The face covered by the binder is largely greasy: neighboring β-strands lined with leucine, isoleucine and valine, bordered by an arginine, a few lysines and a loop near the end of the chain. It belongs to the RNA-directed DNA polymerase of the mobile element jockey from *Plakobranchus ocellatus*, and the modelled segment may be only one domain of that protein. Every structure and every verdict on binding given here was computed, not measured.

Target sequence: MATARTGVRNLLLYALDVAVLLIRNGTRFSEIDLKTGLHAAAATINLEKTLTVCSLYLPPNSQVSKLSLAELFEQLPKPFLVLGDFNAHSPAWGDSRRDGRGRMLEEFIAENDFILLNS

Starting binder, 65 residues: MIAIIFEDDGIIYAFAAPADYNVEEFDEEEAEAEAEEESDEDDGIRIKGPKLDGDPNLILLMRRR

A model of the two together, with the target as the first chain:
């Protein structure tokens, strides 16, 4: 049974801070013990085939590099899906402007064969 | 930021919401009805889910291999 306020609900509330995964009760999953300074939580969902999911939050004024993102994502079994608040601005995901983090993330996505699911 | 994950009928539903989203208002049946296919034809894994609202900072990235 989960602990009270910081405990789990819907089977487990992962990363009770700024990057949270809520996984419905009854879903089979395995938590990943991430080694990172980033605010992230990750788990592998065990269906007929497996999918890793990762919740990620990048604070707006933090210095985040391609290397730190790469080091995080290397820990995720493939295939994986990242759901993130990157605090990054780019027309590639519907913003009217592009800032430096947005440009870095565009480059990172292209360099690493990610599929951007935002339409 | 809050990622909400569930599976129904072999489809993974994945929704990204801002940290102040009231998760008690999340309705799985309504979300399934509004969900759009997010993955290209990957025979093994089907993913559906919109961003929960129009926040452009909520980004969904997929890596197949």
């Amino acid at each position: 049974m989960a602990t009270a306020r910081t405990g789990v609900r819907n089977l487990l509330l992962y990363a009770l801070d700024v990057a949270v995964l809520l996984i419905r009760n009854g879903t089979r999953f395995s938590e990943i013990d991430l080694k990172t300074g980033l605010h992230a939580a990750a788990a592998t969902i065990n269906l007929e085939k497996t999918l890793t999911v990762c919740s990620l939050y990048l604070p707006p004024n933090s210095q985040v590099s391609k290397l730190s993102l790469a080091e995080l994502f290397e820990q995720l079994p493939k295939p994986f899906l990242v759901l993130g608040d990157f605090n990054a601005h780019s027309p590639a995901w519907g913003d009217s402007r592009r800032d430096g983090r947005g440009r870095m993330l565009e480059e990172f996505i292209a360099e690493n064969d990610f599929i951007l699911l935002n339409s | 930021m809050i990622a909400i994950i569930f599976e129904d009928d072999g489809i993974i539903y994945a929704f990204a919401a801002p940290a102040d989203y009231n998760v008690e208002e999340f309705d799985e049946e309504e979300a399934e009805a509004e969900a759009e296919e997010e993955s290209d034809e990957d025979d093994g894994i089907r993913i559906k889910g919109p961003k929960l609202d129009g926040d452009p900072n909520l980004i969904l990235l997929m890596r197949r291999r």

In the starting model, the binder's first strand (M1 to E7) paired with the target's edge strand at V18, V20, L22 and R24. Its last strand (L58 to M62) ran between the target's V82 to G84 and the I115 to L117 segment. Binder residues I12, A16 and I47 faced the greasy floor between them, made of the target's L47, L51, L81 and L83, while binder E28 formed a salt bridge with the target's R24. This design was the first current lead.

### A3F/R63E

The first mutant joined A3F, on the first strand, to R63E, in the C-terminal loop, and was predicted to impair binding. F3 kept its backbone pairing and reached the target's S55 and G84 as well as L83. E63 gained a salt bridge with the target's K78, where R63 had set like charges side by side, but it lost the side-chain hydrogen bond to the backbone of N112. Binder M1 also lost its pairing with V18 and V20. The new salt bridge probably did not make up for these losses. The current lead stayed as it was.

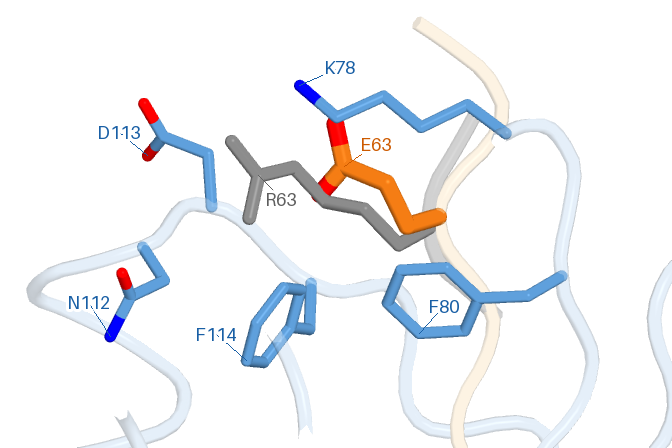
R63E beside the target's K78, F80, N112, D113 and F114, with the old side chain in gray, the new one in orange and the target's residues in blue. Each close-up shows one of several predicted models, with close polar atoms joined by dashes; a bond that most other predictions lack is treated as absent in the text.

### I12E/V23I

I12E, on the second strand, and V23I, in a loop, were tried together, and predicted binding was reduced. I12 had packed on the target's L47 and L51; E12 kept only L47. I23 still sat against L22, as V23 had. A likely reason is the acid at position 12, since a charged side chain is poorly suited to a leucine-lined floor. Neither edit was kept.

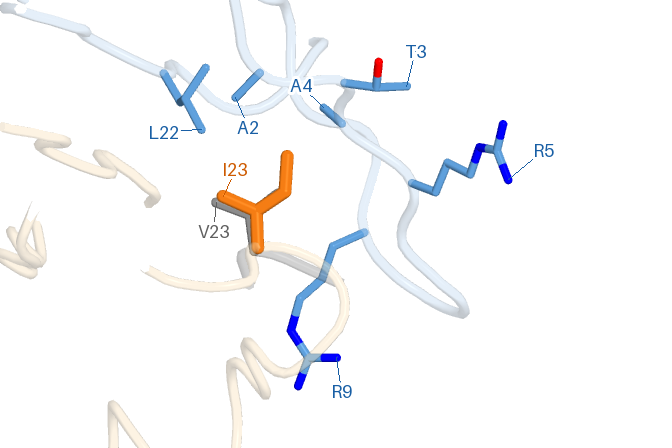
V23I near the target's L22, with A2, T3, A4, R5 and R9 also drawn.

### I59K/R65E

With I59K on the last strand and R65E at the C-terminus, the mutant was predicted to bind less well than the current lead, which was retained. K59 held the same listed contacts as I59: backbone pairing with the target's G84 and packing on F86 and W93. E65 gained a backbone hydrogen bond to K78, which R65 had only brushed. The contacts therefore do not explain the drop, though burying a lysine's charge among greasy neighbors may have carried a cost.

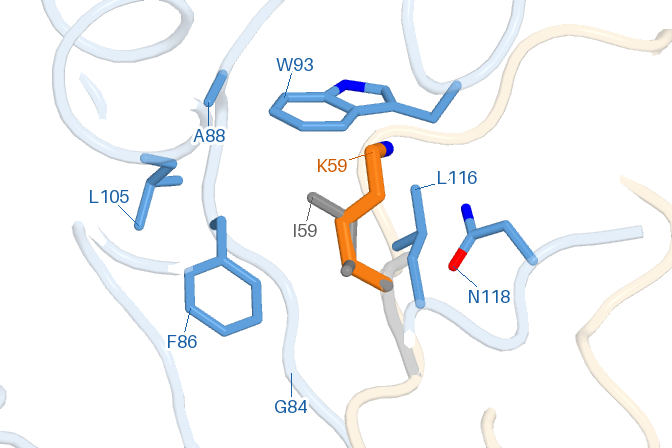
I59K among the target's G84, F86, A88, W93, L105, L116 and N118.

### E38D/M62Q

This mutant carried E38D, in a loop, and M62Q, on the last strand; it was predicted to impair binding. The shorter D38 lost E38's contact with the target's L117. M62 had packed on L51, L81 and L117, whereas Q62 lay against K78, F80 and F114 and bonded to the backbone of N112. The binder had moved in the model, so the changes cannot be assigned cleanly to either edit. The current lead was unchanged.

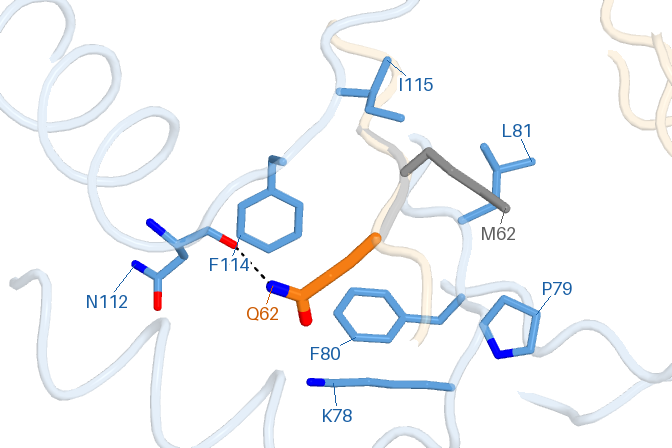
M62Q with the target's K78, P79, F80, L81, N112, F114 and I115.

### A14F/R63K

A14F, on the second strand, and R63K, in the C-terminal loop, together were predicted to improve binding, and both were carried forward. A14 had barely reached the target's L81 and L83; F14 packed on both. K63 kept R63's packing on K78, F80 and F114 and its bonds to F80 and N112, without the close like-charge contact to K78. The larger greasy surface at position 14 is a plausible source of the gain, but the pair was not separated.

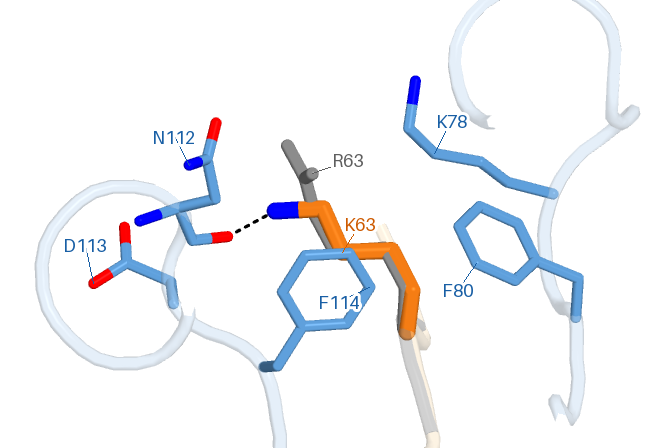
R63K near the target's K78, F80, N112, D113 and F114.

### I47V/M62K

On the new lead, I47V, on the third strand, was combined with M62K, on the last, and predicted binding was reduced. V47 touched the target's L51 and L81 as lightly as I47 had. K62 kept its pairing with I115 and its packing on L117 but lost L81. A lysine is probably a poor replacement for methionine beside these leucines. Both edits were dropped.

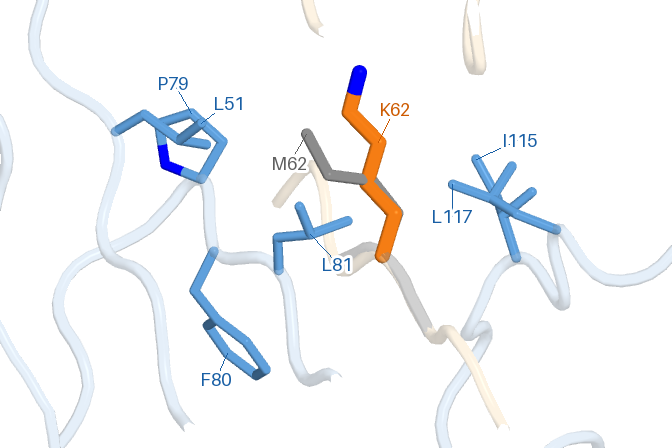
M62K facing the target's L51, P79, F80, L81, I115 and L117.

### A3V/I59V

A3V, on the first strand, and I59V, on the last, left predicted binding about the same, and the current lead was kept. V3 held its pairing with the target's V20 and L22 and added L21 and S55 to its packing on L83. V59 retained every listed contact of I59, with G84, F86 and W93. Both changes were modest in size and kept the side chains greasy, which may be why they were tolerated.

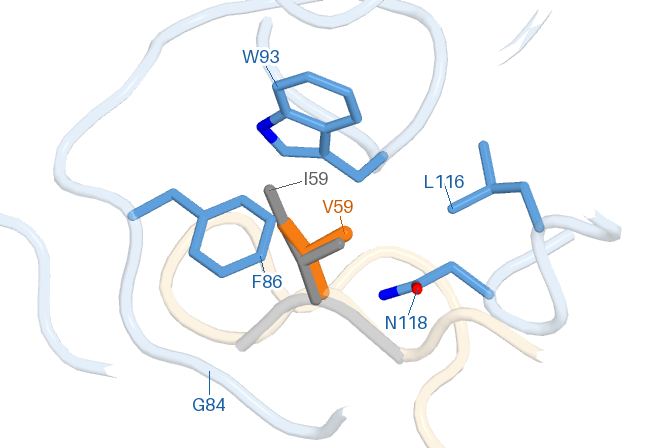
I59V beside the target's G84, F86, W93, L116 and N118.

### I5E/A16W

The next mutant placed a glutamate on the first strand (I5E) and a tryptophan on the second (A16W), and its predicted binding was far worse. I5 had packed on the target's L21, I45 and V53 and paired with L22 and R24; E5 kept no steady contact. W16 gained many, including A19, Y57 and a hydrogen bond to S55, but the binder shifted and M1 lost its pairing with V18 and V20. Putting an acid in a greasy pocket probably contributed, though W16's share is unknown. The lead did not change.

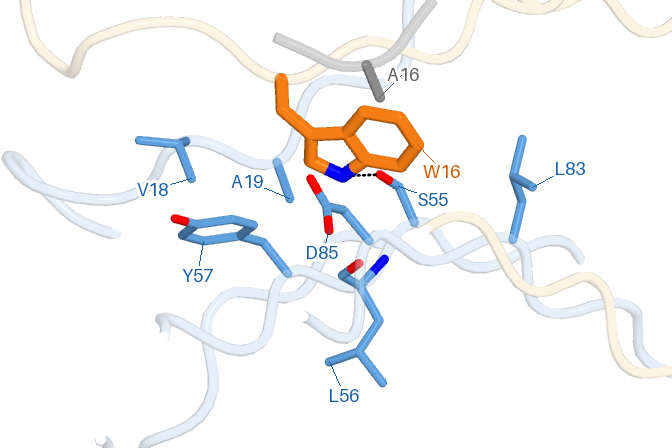
A16W in the new pose, with the old binder laid onto it, near the target's V18, A19, S55, L56, Y57, L83 and D85.

### G10M/K63M

G10M, in a loop, and K63M, in the C-terminal loop, were predicted to impair binding severely. G10 had only grazed the target's L47, while K63 had packed on K78, F80 and F114 and bonded to the backbone of N112. The model gave no trustworthy placement for the mutant, so its new contacts cannot be read. Methionine cannot replace lysine's charged, hydrogen-bonding end, which may have mattered. The previous lead stood.

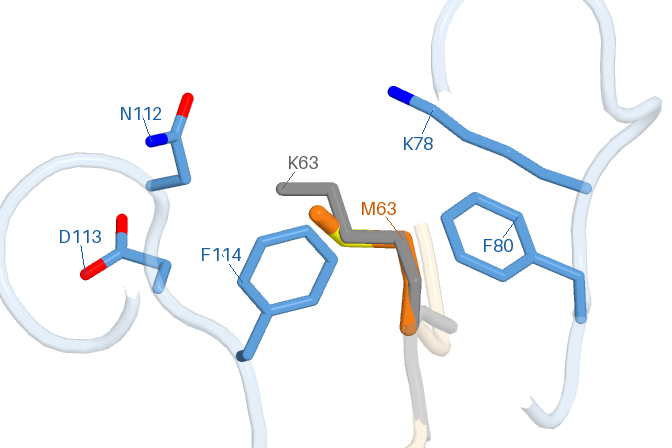
K63M near the target's K78, F80, N112, D113 and F114.

### L58E/K63R

L58E, on the last strand, was paired with K63R, which restored the starting residue at that position. Predicted binding fell sharply, and the lead was kept. L58 had made a backbone hydrogen bond to the target's N118, and K63 had the contacts described above. Again the binder could not be placed reliably. Since R63 had been present in the starting design, the glutamate at position 58 is the likelier culprit, but the two were not tested apart.

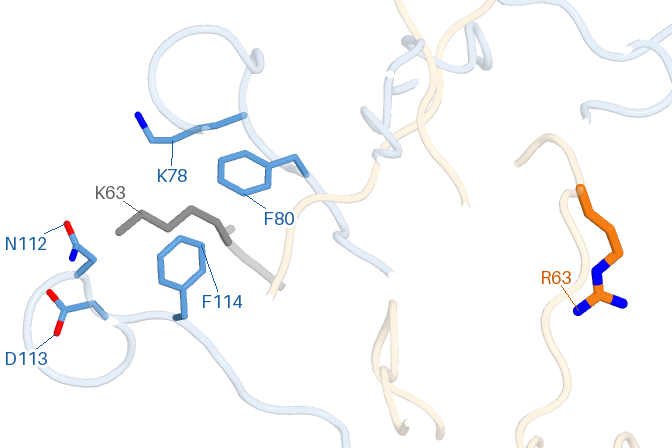
K63R, with the mutant laid onto the earlier design's pose, near the target's K78, F80, N112, D113 and F114.

### M1F/M62T

M1F, at the start of the first strand, and M62T, on the last, gave a mutant with much poorer predicted binding. F1 kept its pairing with the target's V18 and V20 and its packing on S55, L83 and G84, but lost D85. T62 lost L81, though it gained I115 and a hydrogen bond to the backbone of F80. The smaller, more polar threonine probably filled the greasy site less well than methionine. Neither edit was adopted.

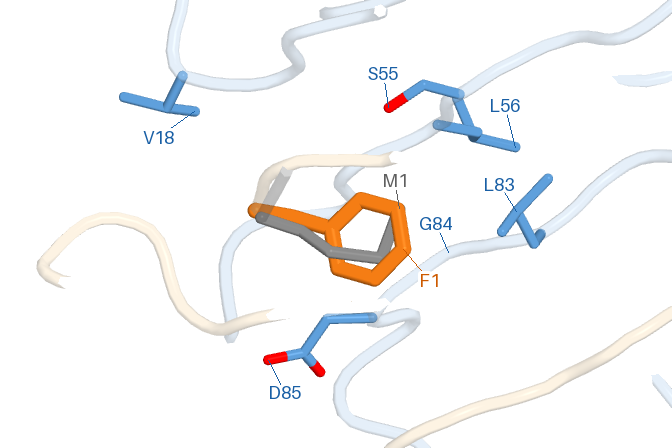
M1F near the target's V18, S55, L56, L83, G84 and D85.

### M62K

Tested alone, M62K was predicted to impair binding by a large margin, so M62 remained in the lead. As in the earlier pair, K62 kept the target's I115 and L117 but lost L81. Elsewhere, M1 lost G84 and R64 lost I115. With no second edit to share the blame, the result suggests that a lysine's charge was unwelcome at this position.

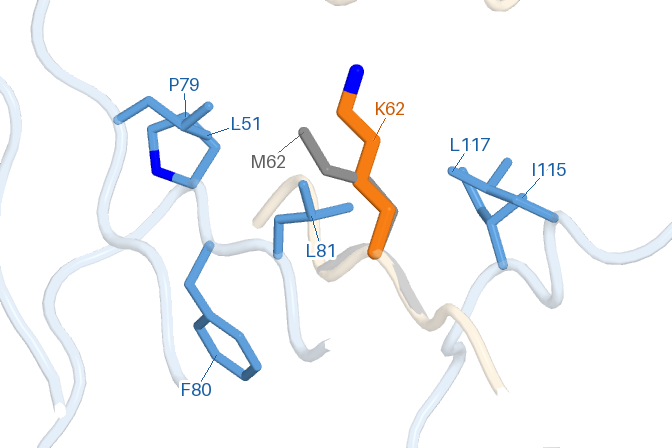
M62K on its own, facing the target's L51, P79, F80, L81, I115 and L117.

### E38Y

The single edit E38Y, in the loop before the third strand, was predicted to improve binding and was carried forward. E38 had barely met the target's L117; Y38 packed on it. Binder I45 lost its contact with K49. An aromatic ring offers a leucine more greasy surface than a carboxylate does, which probably explains the gain.

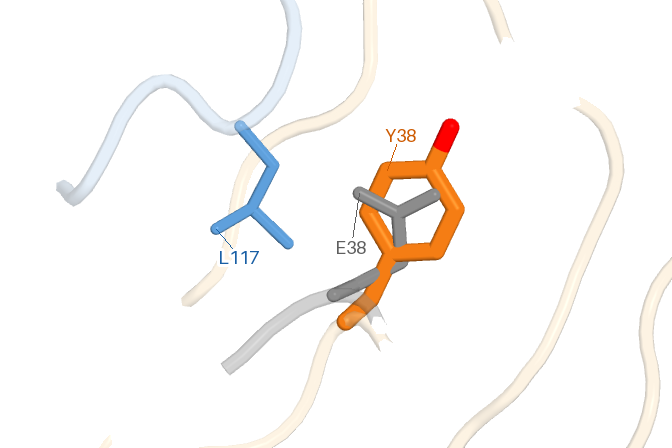
E38Y against the target's L117.

### V23E/E24Q

V23E and E24Q, neighbors in a loop, together reduced predicted binding, and the current lead was retained. V23 had packed on the target's L22, but E23 merely brushed L22 and R5. Neither E24 nor Q24 held a steady contact. Losing a greasy side chain next to L22 is the simplest explanation, although Q24 cannot be excluded.

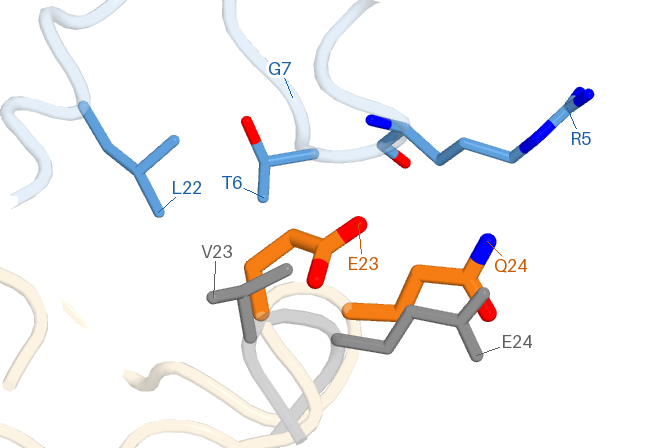
V23E and E24Q near the target's R5, T6, G7 and L22.

### I4L/I5L

Two isoleucines of the first strand were replaced in I4L/I5L, which was predicted to impair binding. L4 packed on the target's L22 just as I4 had. L5 kept its backbone pairing, L21 and V53, but exchanged I45 for I23. Both side chains remained greasy and equal in size, so the difference probably lay in shape; the contacts say little more. Both isoleucines stayed.

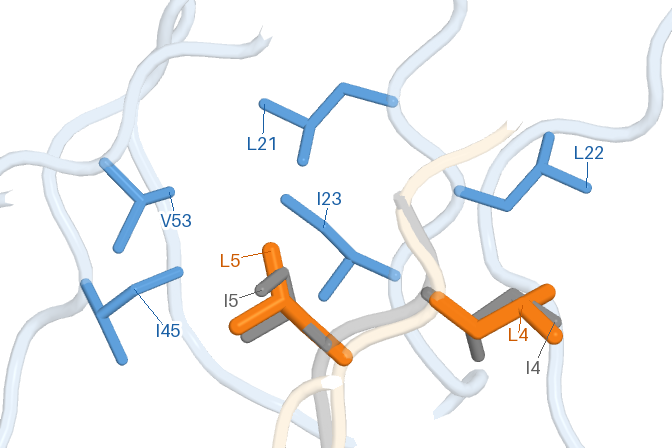
I4L and I5L near the target's L21, L22, I23, I45 and V53.

### N57Q

N57Q, a single edit just before the last strand, left predicted binding essentially unchanged, and N57 was kept. N57 had only skimmed the target's G84 and D85, while Q57 made a hydrogen bond to D85. Binder I2 lost V20 and L60 lost L81, which may have offset that gain.

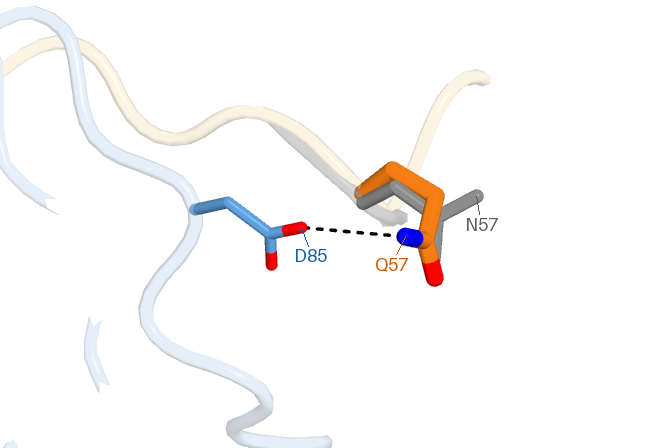
N57Q beside the target's D85.

### F14Y/L52V

F14Y, on the second strand, and L52V, in a loop, together were predicted to weaken binding, so the lead was not replaced. F14 had packed on the target's L81 and L83; Y14 kept only L83. V52 packed on N118, which L52 had scarcely touched. Tyrosine's hydroxyl may have been out of place near these leucines, but L52V was not tested alone.

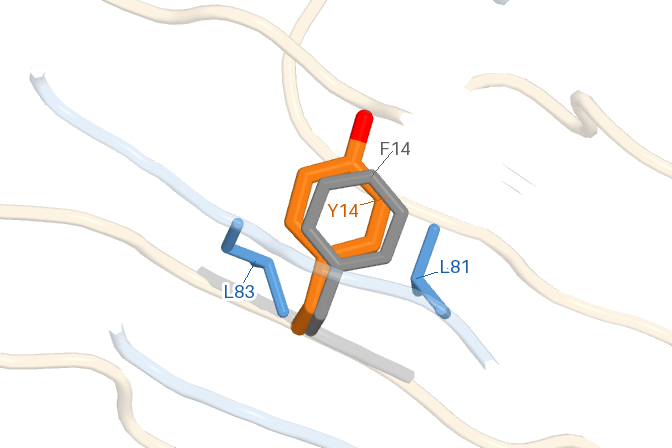
F14Y against the target's L81 and L83.

### I47V/L61Y

I47V, on the third strand, returned alongside L61Y, on the last, and this mutant was predicted to improve binding. Both edits entered the lead. V47 only brushed the target's L51, on which I47 had packed. L61 had paired with V82 and packed on F86, I109 and L116; Y61 instead paired with I115 and packed on P79, L81, I115 and L117. The large, partly greasy tyrosine probably suited this new setting, but the pair does not isolate its effect.

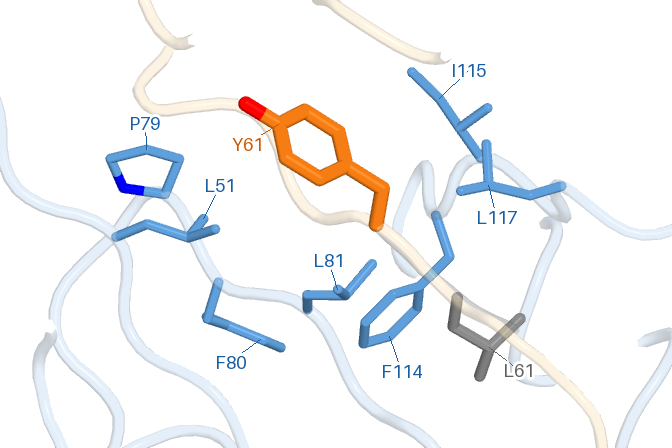
L61Y among the target's L51, P79, F80, L81, F114, I115 and L117.

### F14L/M62Q

F14L, on the second strand, and M62Q, on the last, made predicted binding far worse. L14 kept the target's L81 and gained V53, but lost L83. In this lead M62 packed on K78, F80 and F114, and Q62 retained those contacts and the pairing with F80. The binder nevertheless shifted, and M1, D43 and I45 each lost a contact. Less greasy surface at position 14 and more polarity at 62 may both have hurt. Neither edit was kept.

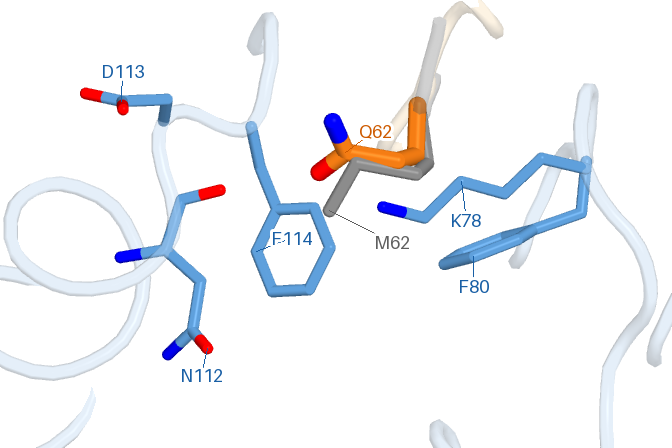
M62Q near the target's K78, F80, N112, D113 and F114.

### The final design

The best design was therefore the lead carrying A14F, R63K, E38Y, I47V and L61Y, with predicted binding far better than that of the starting binder.

Final binder: MIAIIFEDDGIIYFFAAPADYNVEEFDEEEAEAEAEEYSDEDDGIRVKGPKLDGDPNLILYMKRR

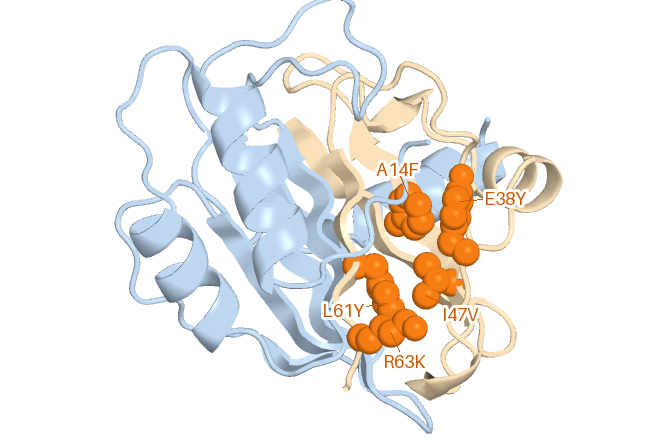
The whole final complex, with the target in pale blue, the binder in pale orange and the side chains that differ from the start as orange spheres.

### What this target wants from a binder

The predictions favor a binder whose first strand pairs with the target's V18 to R24 edge and presents greasy side chains. Isoleucine is preferred at position 5, where glutamate and leucine both appeared in losing pairs. Position 3 accepted valine in a neutral pair, while phenylalanine there belonged to a weaker one.

Across the floor formed by the target's L81 and L83, phenylalanine is favored at position 14; tyrosine and leucine each came in pairs that did worse. Position 12 appears to need a greasy side chain over L47 and L51. Near the target's L117, tyrosine at position 38 has the clearest support, because it was tested alone.

On the last strand, methionine is favored at 62: lysine failed alone, and glutamine and threonine failed in combinations. Tyrosine at 61 and lysine at 63 arrived in improved pairs, so their own contributions remain uncertain. Valine was tolerated at 59 in a neutral pair, and position 57 can be asparagine or glutamine with little predicted difference.

Charge seems best kept at the rim, where the final model placed binder E24 against the target's R5 and E28 against R24. The predictions advise against putting charged side chains over the greasy strands, and against counting a new contact or salt bridge as a gain when the rest of the interface loosens.